# Designing a minibinder for an FCP1 homology domain-containing protein

Target, an FCP1 homology domain-containing protein (possibly a single domain of it): MNIGLDFHDTVSYAPDFFKELTKGWAGKVYIVTGTPPSKRNEVFEDLEKLGFIEGEDYEDILCGFEYEKKDMGLEHFEKMAYHKLSLLKRYNITVFFDDNPYYVNLMKDYDIQVFQPIMGKKYLKAFKKADPFFTCNLQKMQFDYLEELKNKKMKK

Starting binder, 65 residues: MKQSDFIFLNLLVLIVMEFEEMGLEVSEEEYERVAKRLGISVEDVKELVKKSIDYAKKHGIKFYR

In silico complex, binder last:
């Protein structure tokens, strides 16, 4: 049973947990990242700083495809989701951790045990991040807007 | 409304914010894809995206990648 780990906001969020998780794992462990192959070394160096050794704690860093920021629309994220899925299939990865809710949502439709880390409040503050998919106030505003549109279409 | 609809909407919000930082505009097609998913007009999606960005900025909410 091979395991796949996203790096950014997954391993980097909880490095001690994932180090223990991968310790003595019977299958192979892979890093599965959207990072372009041309930037693989940045992920490698960050993993080394966190105490993860290639060949010992994980088998390989499986990168995304090359892209430019100007091309990162909805199609980009759809292509990257399927790219990650193809890597999971190719490397026989059946357990997968990724913080990106879009990738997780796609992968729930396949024969993959997918786990999404939910980052704690202290981490989000320390790295000036928000969790837009689990921020109740933002989703409440969006829901209220959509309900108001429905009410305007329905004559009261 | 499904949780996946909010995921797709907030992915568009993220993309619009990133394109604004680059001085680029998001294509009409991106708004059309979300409008179809949500069952509302493109103009309503654009307004909702703008409100979402304004809300995020006002409350220090950032979308992560």
């Amino acid at each position: 049973m091979n395991i796949g780990l996203d790096f950014h906001d997954t391993v980097s969020y909880a490095p001690d947990f994932f180090k223990e998780l991968t310790k003595g794992w019977a299958g192979k462990v892979y890093i599965v990242t959207g990072t372009p192959p041309s930037k693989r070394n940045e992920v490698f160096e960050d993993l080394e700083k966190l105490g993860f050794i290639e060949g010992e704690d994980y088998e390989d860093i499986l990168c995304g495809f090359e892209y430019e920021k100007k091309d990162m629309g909805l199609e980009h994220f759809e292509k990257m989701a399927y790219h990650k899925l193809s890597l999971l299939k190719r490397y026989n990865i059946t357990v997968f951790f990724d913080d990106n809710p879009y990738y997780v949502n796609l992968m729930k439709d396949y024969d993959i045990q997918v786990f999404q880390p939910i980052m704690g409040k202290k981490y989000l503050k320390a790295f000036k991040k928000a969790d837009p998919f689990f921020t109740c106030n933002l989703q409440k505003m969006q829901f209220d807007y959509l309900e108001e549109l429905k009410n305007k279409k329905m004559k009261k | 409304m499904k949780q996946s609809d909010f995921i797709f909407l907030n992915l568009l919000v993220l993309i619009v914010m990133e394109f604004e930082e680059m001085g680029l505009e998001v294509s009409e097609e991106e708004y059309e894809r979300v409008a179809k998913r949500l069952g509302i007009s493109v103009e309503d999606v654009k307004e909702l995206v703008k409100k979402s960005i304004d809300y995020a900025k006002k409350h220090g909410i950032k979308f992560y990648r």

On one side of the site, the target presents Leu74, Phe77 and Tyr102, near a loop carrying Lys69 and Met72. On the other, it presents a helical stretch from Asn137 to Lys153. The binder's helix 1 reaches both sides, helix 2 sits by target Leu74, and helix 3 follows the helical stretch.

All structures and outcomes here come from prediction, not from experiment. Each design edits the incumbent, the best binder so far, and its edits carry forward only if it ranks higher.

## Around target Leu74 and Tyr145

Problem: Can you tell me whether Glu30Gly/Ile61Leu improves or worsens binding to the target?

Solution: It is predicted to worsen it greatly, leaving no reliable bound structure. Binder Glu30 rests against target Gly73 and Leu74 and hydrogen-bonds to the Leu74 backbone, while binder Ile61 has no lasting contact. Glycine removes the side chain and tends to destabilize helices, making it the likelier, though unproven, cause.

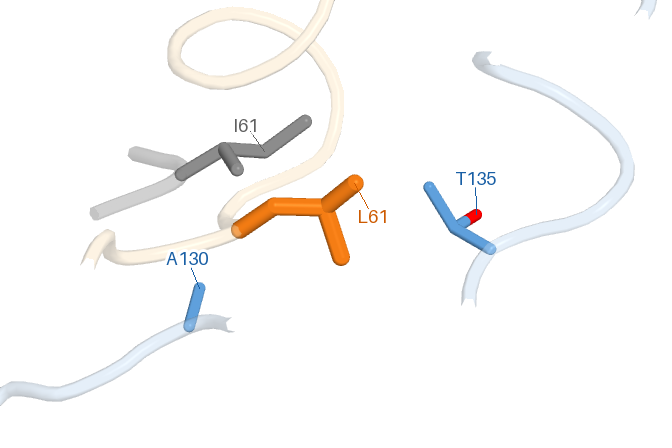
Ile61Leu near target Ala130 and Thr135, with the old side chain gray, the new one orange and target residues blue. Throughout, dashed lines are the polar contacts of just the one model drawn; the discussion ignores those that don't recur across predictions.

Problem: Could Arg33Ala/Leu48Phe give the binder a tighter hold on the target?

Solution: No, the predicted hold is far looser, with no dependable placement. Binder Arg33 touches target Leu74 and forms a salt bridge with Glu78, which alanine cannot do. Binder Leu48 nestles against target Gln142, Tyr145 and Leu146, where phenylalanine adds bulk. Both sides change together, so neither edit can be singled out.

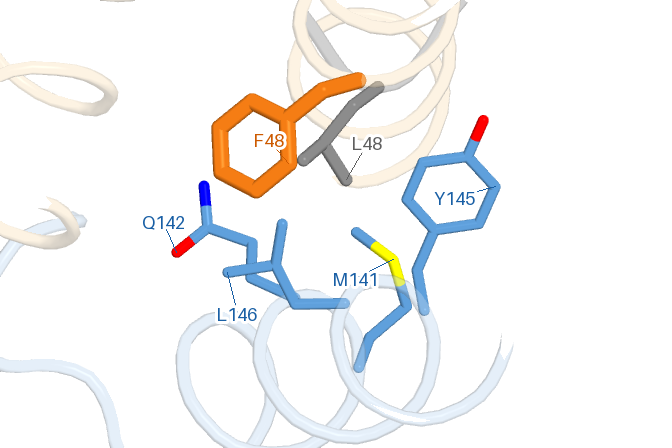
Leu48Phe with target Met141, Gln142, Tyr145 and Leu146.

Problem: After Leu11Gln/Ile15Ala, does the binder bind the target more or less avidly?

Solution: Much less avidly, the model suggests, and its position becomes uncertain. Both original side chains cover target Leu74 and Phe77, and binder Leu11 also reaches target Tyr102. Making one polar and the other small probably leaves this hydrophobic patch poorly covered.

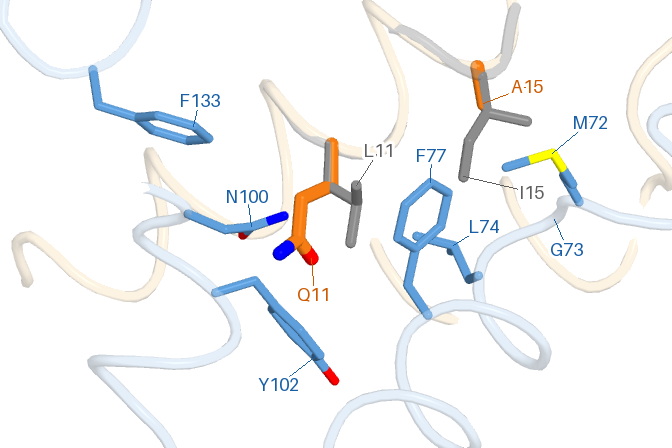
Leu11Gln/Ile15Ala overlaid on the incumbent's pose, with target Gly73, Leu74, Phe77 and Tyr102.

Problem: Is the Phe8Thr/Asp44Tyr/Glu47Met variant a stronger binder?

Solution: No, it is predicted to be far weaker, without a convincing complex. Threonine offers much less surface than binder Phe8 lays against target Leu74 and Tyr102. Methionine is ill suited to the hydrogen bond between binder Glu47 and target Tyr145, and tyrosine brings a large ring to where binder Asp44 meets target Leu149. Any of these could contribute.

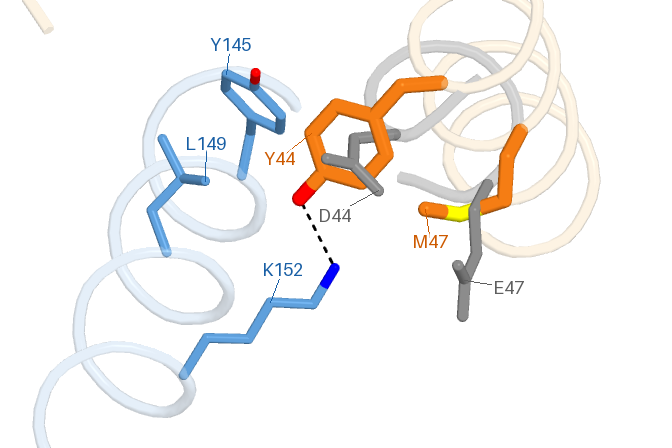
Asp44Tyr/Glu47Met with target Tyr145, Leu149 and Lys152.

Problem: Can you tell me whether Phe8Met/Leu11Ser/Arg33Thr/Tyr55Leu improves or worsens binding?

Solution: It worsens it sharply in the model, which cannot place the binder securely. Binder Phe8, Leu11 and Arg33 all touch target Leu74, while binder Tyr55 lies across target Asn137, Leu138 and Met141. Losing aromatic rings and shrinking residue 11 to a polar serine plausibly strips away too much packing.

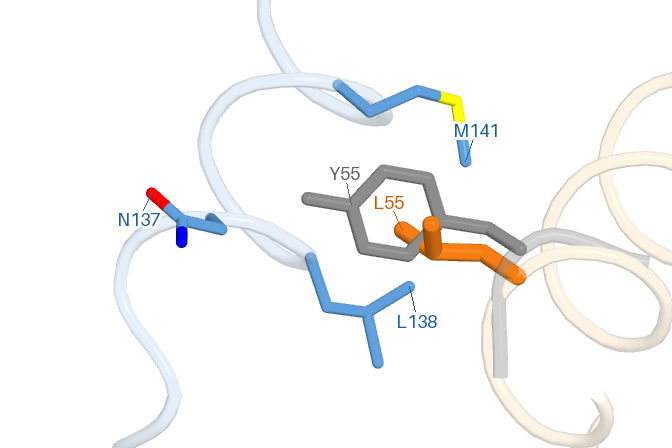
Tyr55Leu superimposed on the incumbent's pose, beside target Asn137, Leu138 and Met141.

## Along helix 1, helix 3 and the tail

Problem: Could Phe6Ser/Tyr55Met/Lys62Ser/Tyr64Lys tighten the binder's hold?

Solution: No, a looser hold is expected. Binder Phe6 packs against target Gln139, Gln142 and Phe143, whereas serine only grazes the glutamines. Binder residue 62 loses its backbone hydrogen bond to target Ala130, Met55 keeps the tyrosine's partners, and residue 64 stays marginal. New contacts elsewhere, including binder His59 on target Phe134, apparently do not compensate.

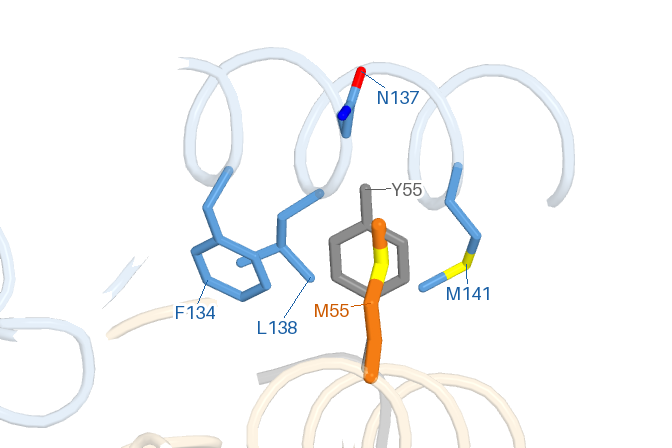
Tyr55Met with target Phe134, Asn137, Leu138 and Met141.

Problem: After Ile15Thr/Leu48Met/Ser52Gly/Ile61Gln, is binding more or less avid?

Solution: Far less avid, by prediction, and no trustworthy arrangement emerges. Threonine puts a hydroxyl where binder Ile15 covers target Leu74 and Phe77. Glycine removes the hydroxyl of binder Ser52, which hydrogen-bonds to target Gln142. These look more damaging than changing binder Leu48 to another hydrophobic residue or replacing the noncontacting Ile61, but the effects are entangled.

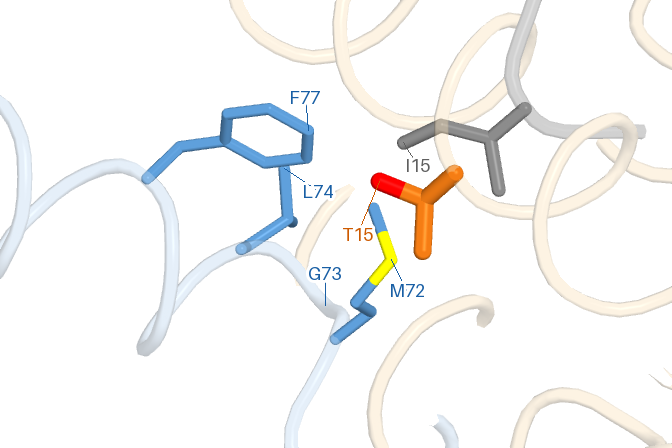
Ile15Thr with target Met72, Gly73, Leu74 and Phe77.

Problem: Is the Leu14Lys/Glu30Asp variant a stronger binder?

Solution: Yes, it is predicted to be stronger, and it becomes the incumbent. Binder Asp30 loses contact with target Gly73 but keeps the packing against Leu74 and the hydrogen bond to its backbone. Binder Lys14 brushes target Phe77, where leucine has no steady partner. Lysine may suit this edge because its carbon chain can touch a ring while its charge stays in water, though these small shifts do not clearly explain the gain.

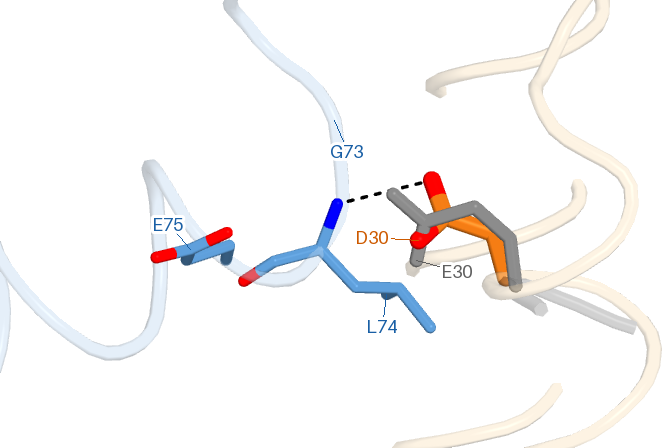
Glu30Asp with target Gly73, Leu74 and Glu75.

Problem: Can you tell me whether Phe6Val/Lys14Ile/Arg65His improves or worsens binding?

Solution: It worsens predicted binding. Binder Val6 keeps target Gln139 and Phe143 but misses Gln142, and binder Ile14 no longer touches target Phe77. Binder His65 gives up the arginine's contact with target His8 and its backbone hydrogen bond to Asn100. Shorter reach may be the shared weakness, despite a new contact between binder Leu38 and target Leu146.

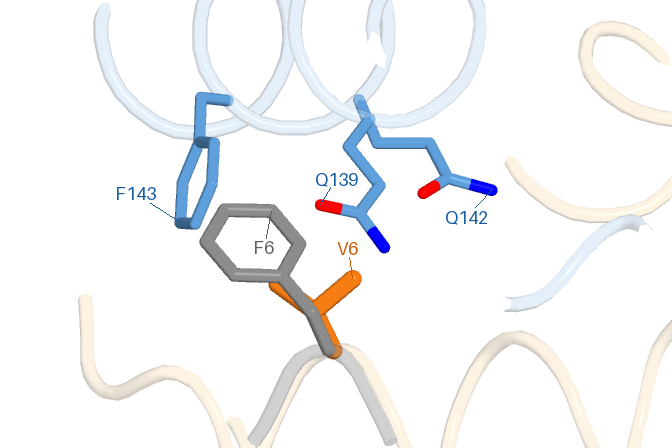
Phe6Val with target Gln139, Gln142 and Phe143.

Problem: Could Phe19Ile/Leu48His give the binder a tighter hold?

Solution: No, the computed hold is much looser, and the docking is unreliable. Isoleucine replaces the ring that binder Phe19 sets against target Met72. Histidine brings polar atoms to where binder Leu48 meets target Tyr145 and Leu146. Burying those atoms could be costly, although that edit is not tested alone.

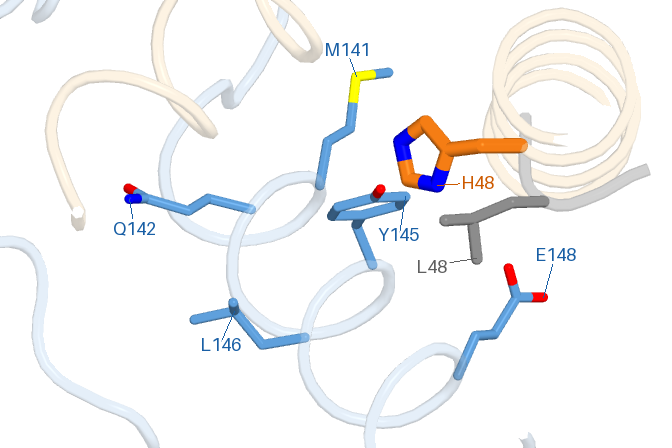
Leu48His with target Gln142, Tyr145, Leu146 and Glu148.

## The rim, from target Glu78 to Lys153

Problem: After Arg33Val/Lys62Tyr, does the binder bind more or less avidly?

Solution: Apparently neither; predicted binding is about the same, so the incumbent stays. Binder Val33 still touches target Leu74 but cannot form the salt bridge with Glu78, suggesting that this bridge is dispensable here. Binder Tyr62 trades packing on target Ala130 for a backbone-to-backbone hydrogen bond with it, and binder Ile7 loses target Pro101.

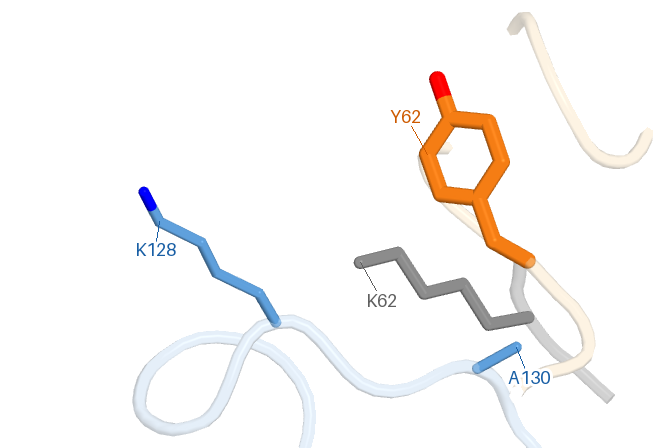
Lys62Tyr with target Lys128 and Ala130.

Problem: Is the Ile40Met/Ser41Thr/Asp44Glu/Ile53Val variant a stronger binder?

Solution: Yes, it is modelled as stronger and takes over as the incumbent. Binder Glu44, one carbon longer than aspartate, forms a salt bridge with target Lys153 and still touches Leu149, though its backbone hydrogen bond to Tyr145 goes. Binder Met40 keeps target Leu146 but loses Leu149, and binder residues 41 and 53 have no steady partners before or after. The new charge pair is a plausible explanation, but it is not isolated.

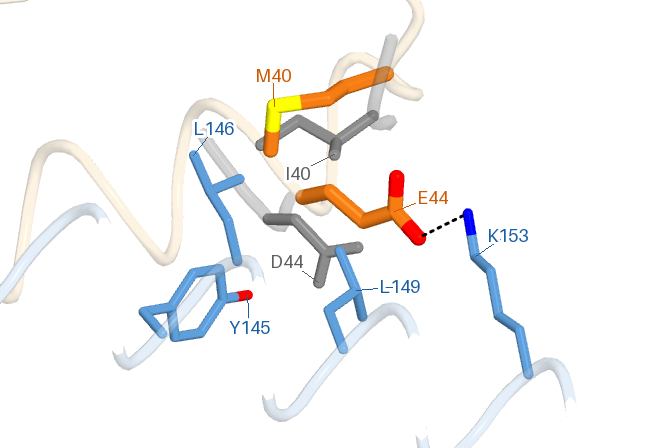
Ile40Met/Asp44Glu with target Tyr145, Leu146, Leu149 and Lys153.

Problem: Can you tell me whether Ser4Ile/Glu44Gln/Arg65Ile improves or worsens binding?

Solution: It worsens it greatly, according to the prediction. Uncharged binder Gln44 keeps target Leu149 but loses the salt bridge to Lys153. Binder residue 65 shifts from target His8 to Phe77, and binder Phe8 loses target Leu74. These disruptions seem to outweigh the gains, which include closer packing of binder Ile4 on target Asn105.

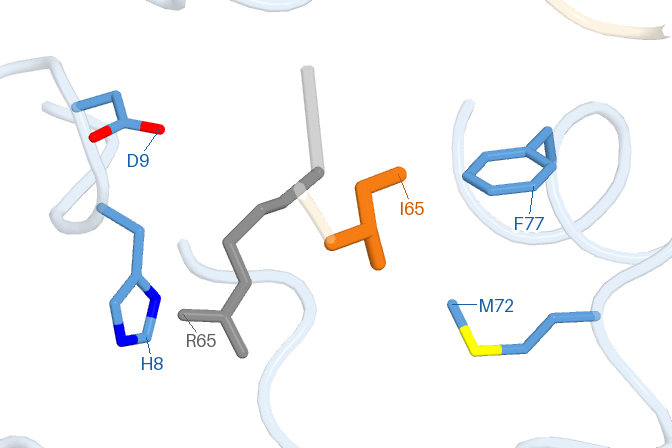
Arg65Ile with target His8, Asp9, Met72 and Phe77.

Problem: Could Phe6Met/Asp30Glu/Leu48Phe tighten the binder's hold?

Solution: No, the predicted hold stays similar, and the incumbent remains. Binder Glu30 keeps its contacts with target Leu74, and binder Phe48 retains target Gln142, Tyr145 and Leu146, so a ring can evidently fit there. Binder Met6 keeps only target Phe143, and several other contacts lapse, including the salt bridge from binder Arg33. The contacts do not explain why this costs so little.

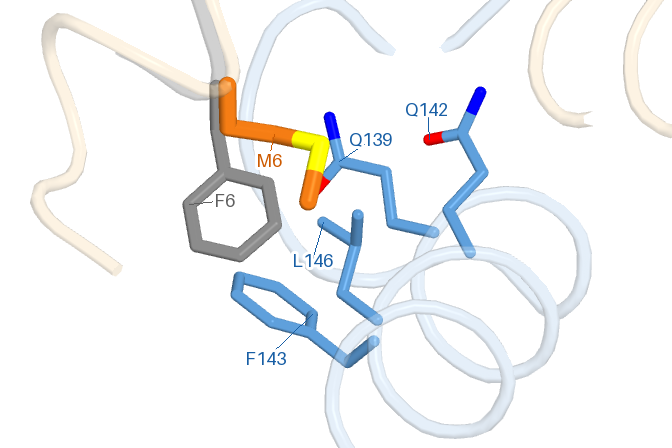
Phe6Met with target Gln139, Gln142, Phe143 and Leu146.

Problem: After Asp30Phe/Glu44Gln/Tyr55Lys/Lys62Tyr, is binding more or less avid?

Solution: Much less avid, it seems, as the model finds no credible complex. Phenylalanine lacks the carboxylate with which binder Asp30 can bond to the target's Leu74 backbone. Glutamine removes the charge facing target Lys153, and lysine replaces the ring over target Leu138 and Met141. Lys62Tyr, already seen in a neutral design, is a less likely cause.

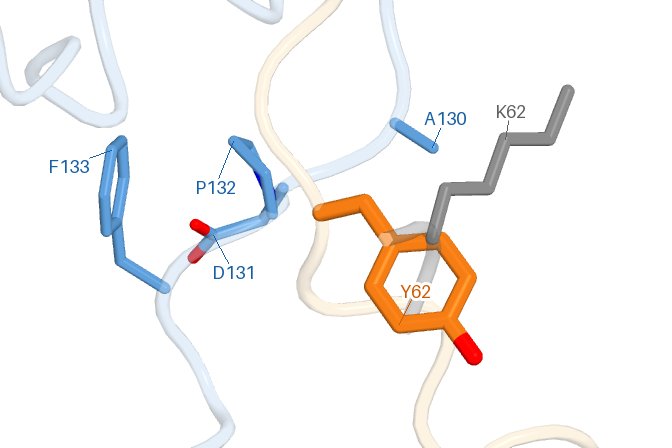
Lys62Tyr laid onto the incumbent's pose, near target Ala130, Asp131, Pro132 and Phe133.

## From target Tyr102 to the Lys69 loop

Problem: Is the Ile7Tyr/Lys14Ile/Glu47Tyr/Phe63Lys variant a stronger binder?

Solution: No, it is expected to be far weaker, with no well-defined binding mode. Tyrosine may crowd the spot where binder Ile7 meets target Pro101, Tyr102 and Asn105. The edits also replace binder Lys14, now resting on target Phe77, and binder Glu47, which hydrogen-bonds to target Tyr145. Binder Phe63 only skims target Leu138, so its loss may matter less.

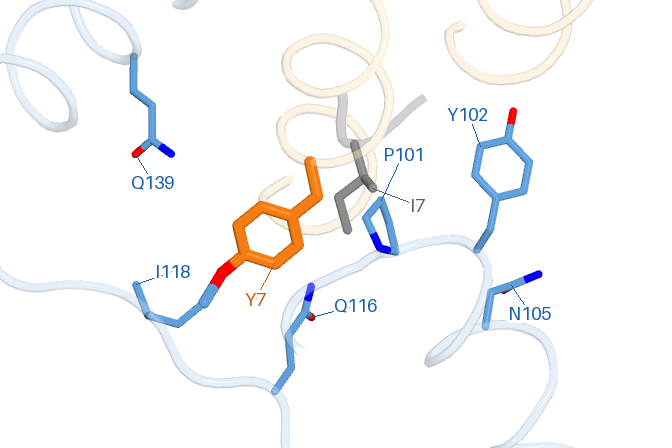
Ile7Tyr with target Pro101, Tyr102, Asn105 and Gln139.

Problem: Can you tell me whether Asn10Tyr/Met22Asp/Gly60Ser/Arg65Tyr improves or worsens binding?

Solution: It worsens computed binding greatly. Binder Tyr10 loses the asparagine's hydrogen bond to target Gln142, binder Phe6 loses Gln142 too, and binder Phe8 loses target Leu74. Binder Ser60 makes no lasting contact, and residue 65 moves from target His8 to Asp99 and Asn100. Binder Asp22 gains a salt bridge with target Lys69, but this peripheral bond apparently cannot offset the central losses.

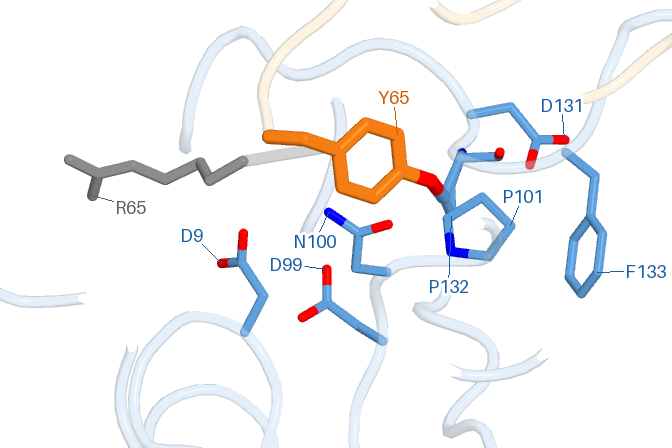
Arg65Tyr with target Asp9, Asp99, Asn100 and Pro101.

Problem: Could Phe19Gln/Glu20Gln/His59Gln give the binder a tighter hold?

Solution: Yes, a tighter hold is predicted, and this design becomes the incumbent. Binder residue 19 exchanges packing on target Met72 for a hydrogen bond to the backbone of Lys69. Binder residue 20 still has no steady partner, and Gln59 just brushes target Phe134. An amide may suit the loop's backbone better than a ring does, though the credit belongs to the edits together.

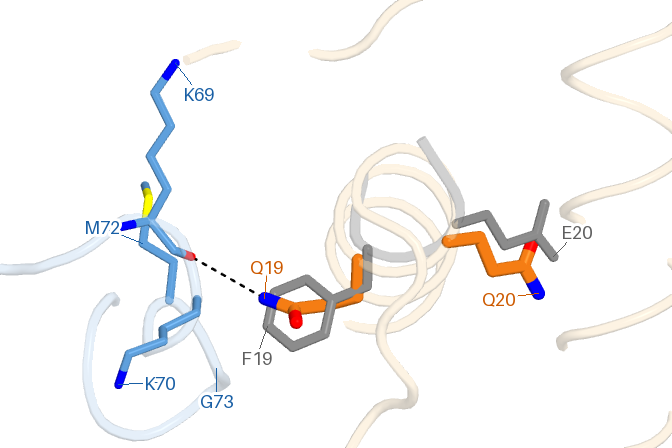
Phe19Gln/Glu20Gln with target Lys69, Lys70, Met72 and Gly73.

## The whole interface

The best design overall is that last incumbent: MKQSDFIFLNLLVKIVMEQQEMGLEVSEEDYERVAKRLGMTVEEVKELVKKSVDYAKKQGIKFYR

It carries Leu14Lys/Glu30Asp, Ile40Met/Ser41Thr/Asp44Glu/Ile53Val and Phe19Gln/Glu20Gln/His59Gln. It is predicted to bind far better than the start, with a confidently modelled interface.

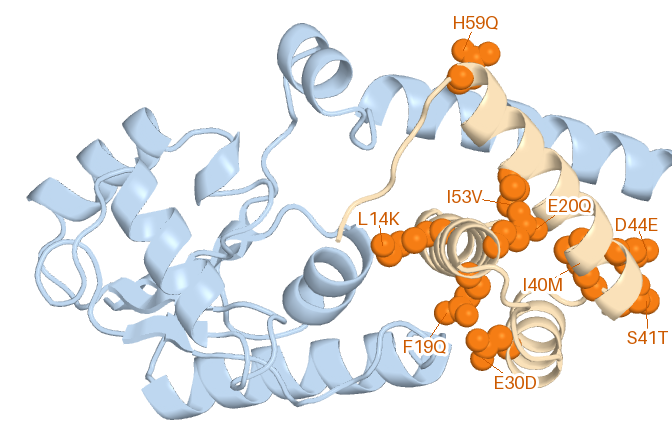
The final complex, with the target pale blue, the binder pale orange and side chains that differ from the start as orange spheres.

Because every design combines edits, preferences at single positions are inferences. The predictions favor a hydrophobic center, with binder Ile7, Phe8, Leu11 and Ile15 covering the patch around target Leu74, Phe77 and Tyr102. Along the target's helical stretch, they favor a large nonpolar side chain at binder position 6, leucine or phenylalanine at 48, and tyrosine at 55. Binder Asn10 and Ser52 supply hydrogen bonds to target Gln142, and binder Glu47 supplies one to target Tyr145.

At the edges, they favor well-placed polar groups on the binder: an acid at 30 for the target's Leu74 backbone, glutamate at 44 for target Lys153, glutamine at 19 for the target's Lys69 backbone, lysine at 14 beside target Phe77, and arginine at 65 against target His8. Binder positions 33 and 62 appear more forgiving.

The predictions argue against small or polar replacements in the hydrophobic center, against removing the acids at binder positions 30 and 44, and against trading the bonds to target Gln142 for a peripheral contact.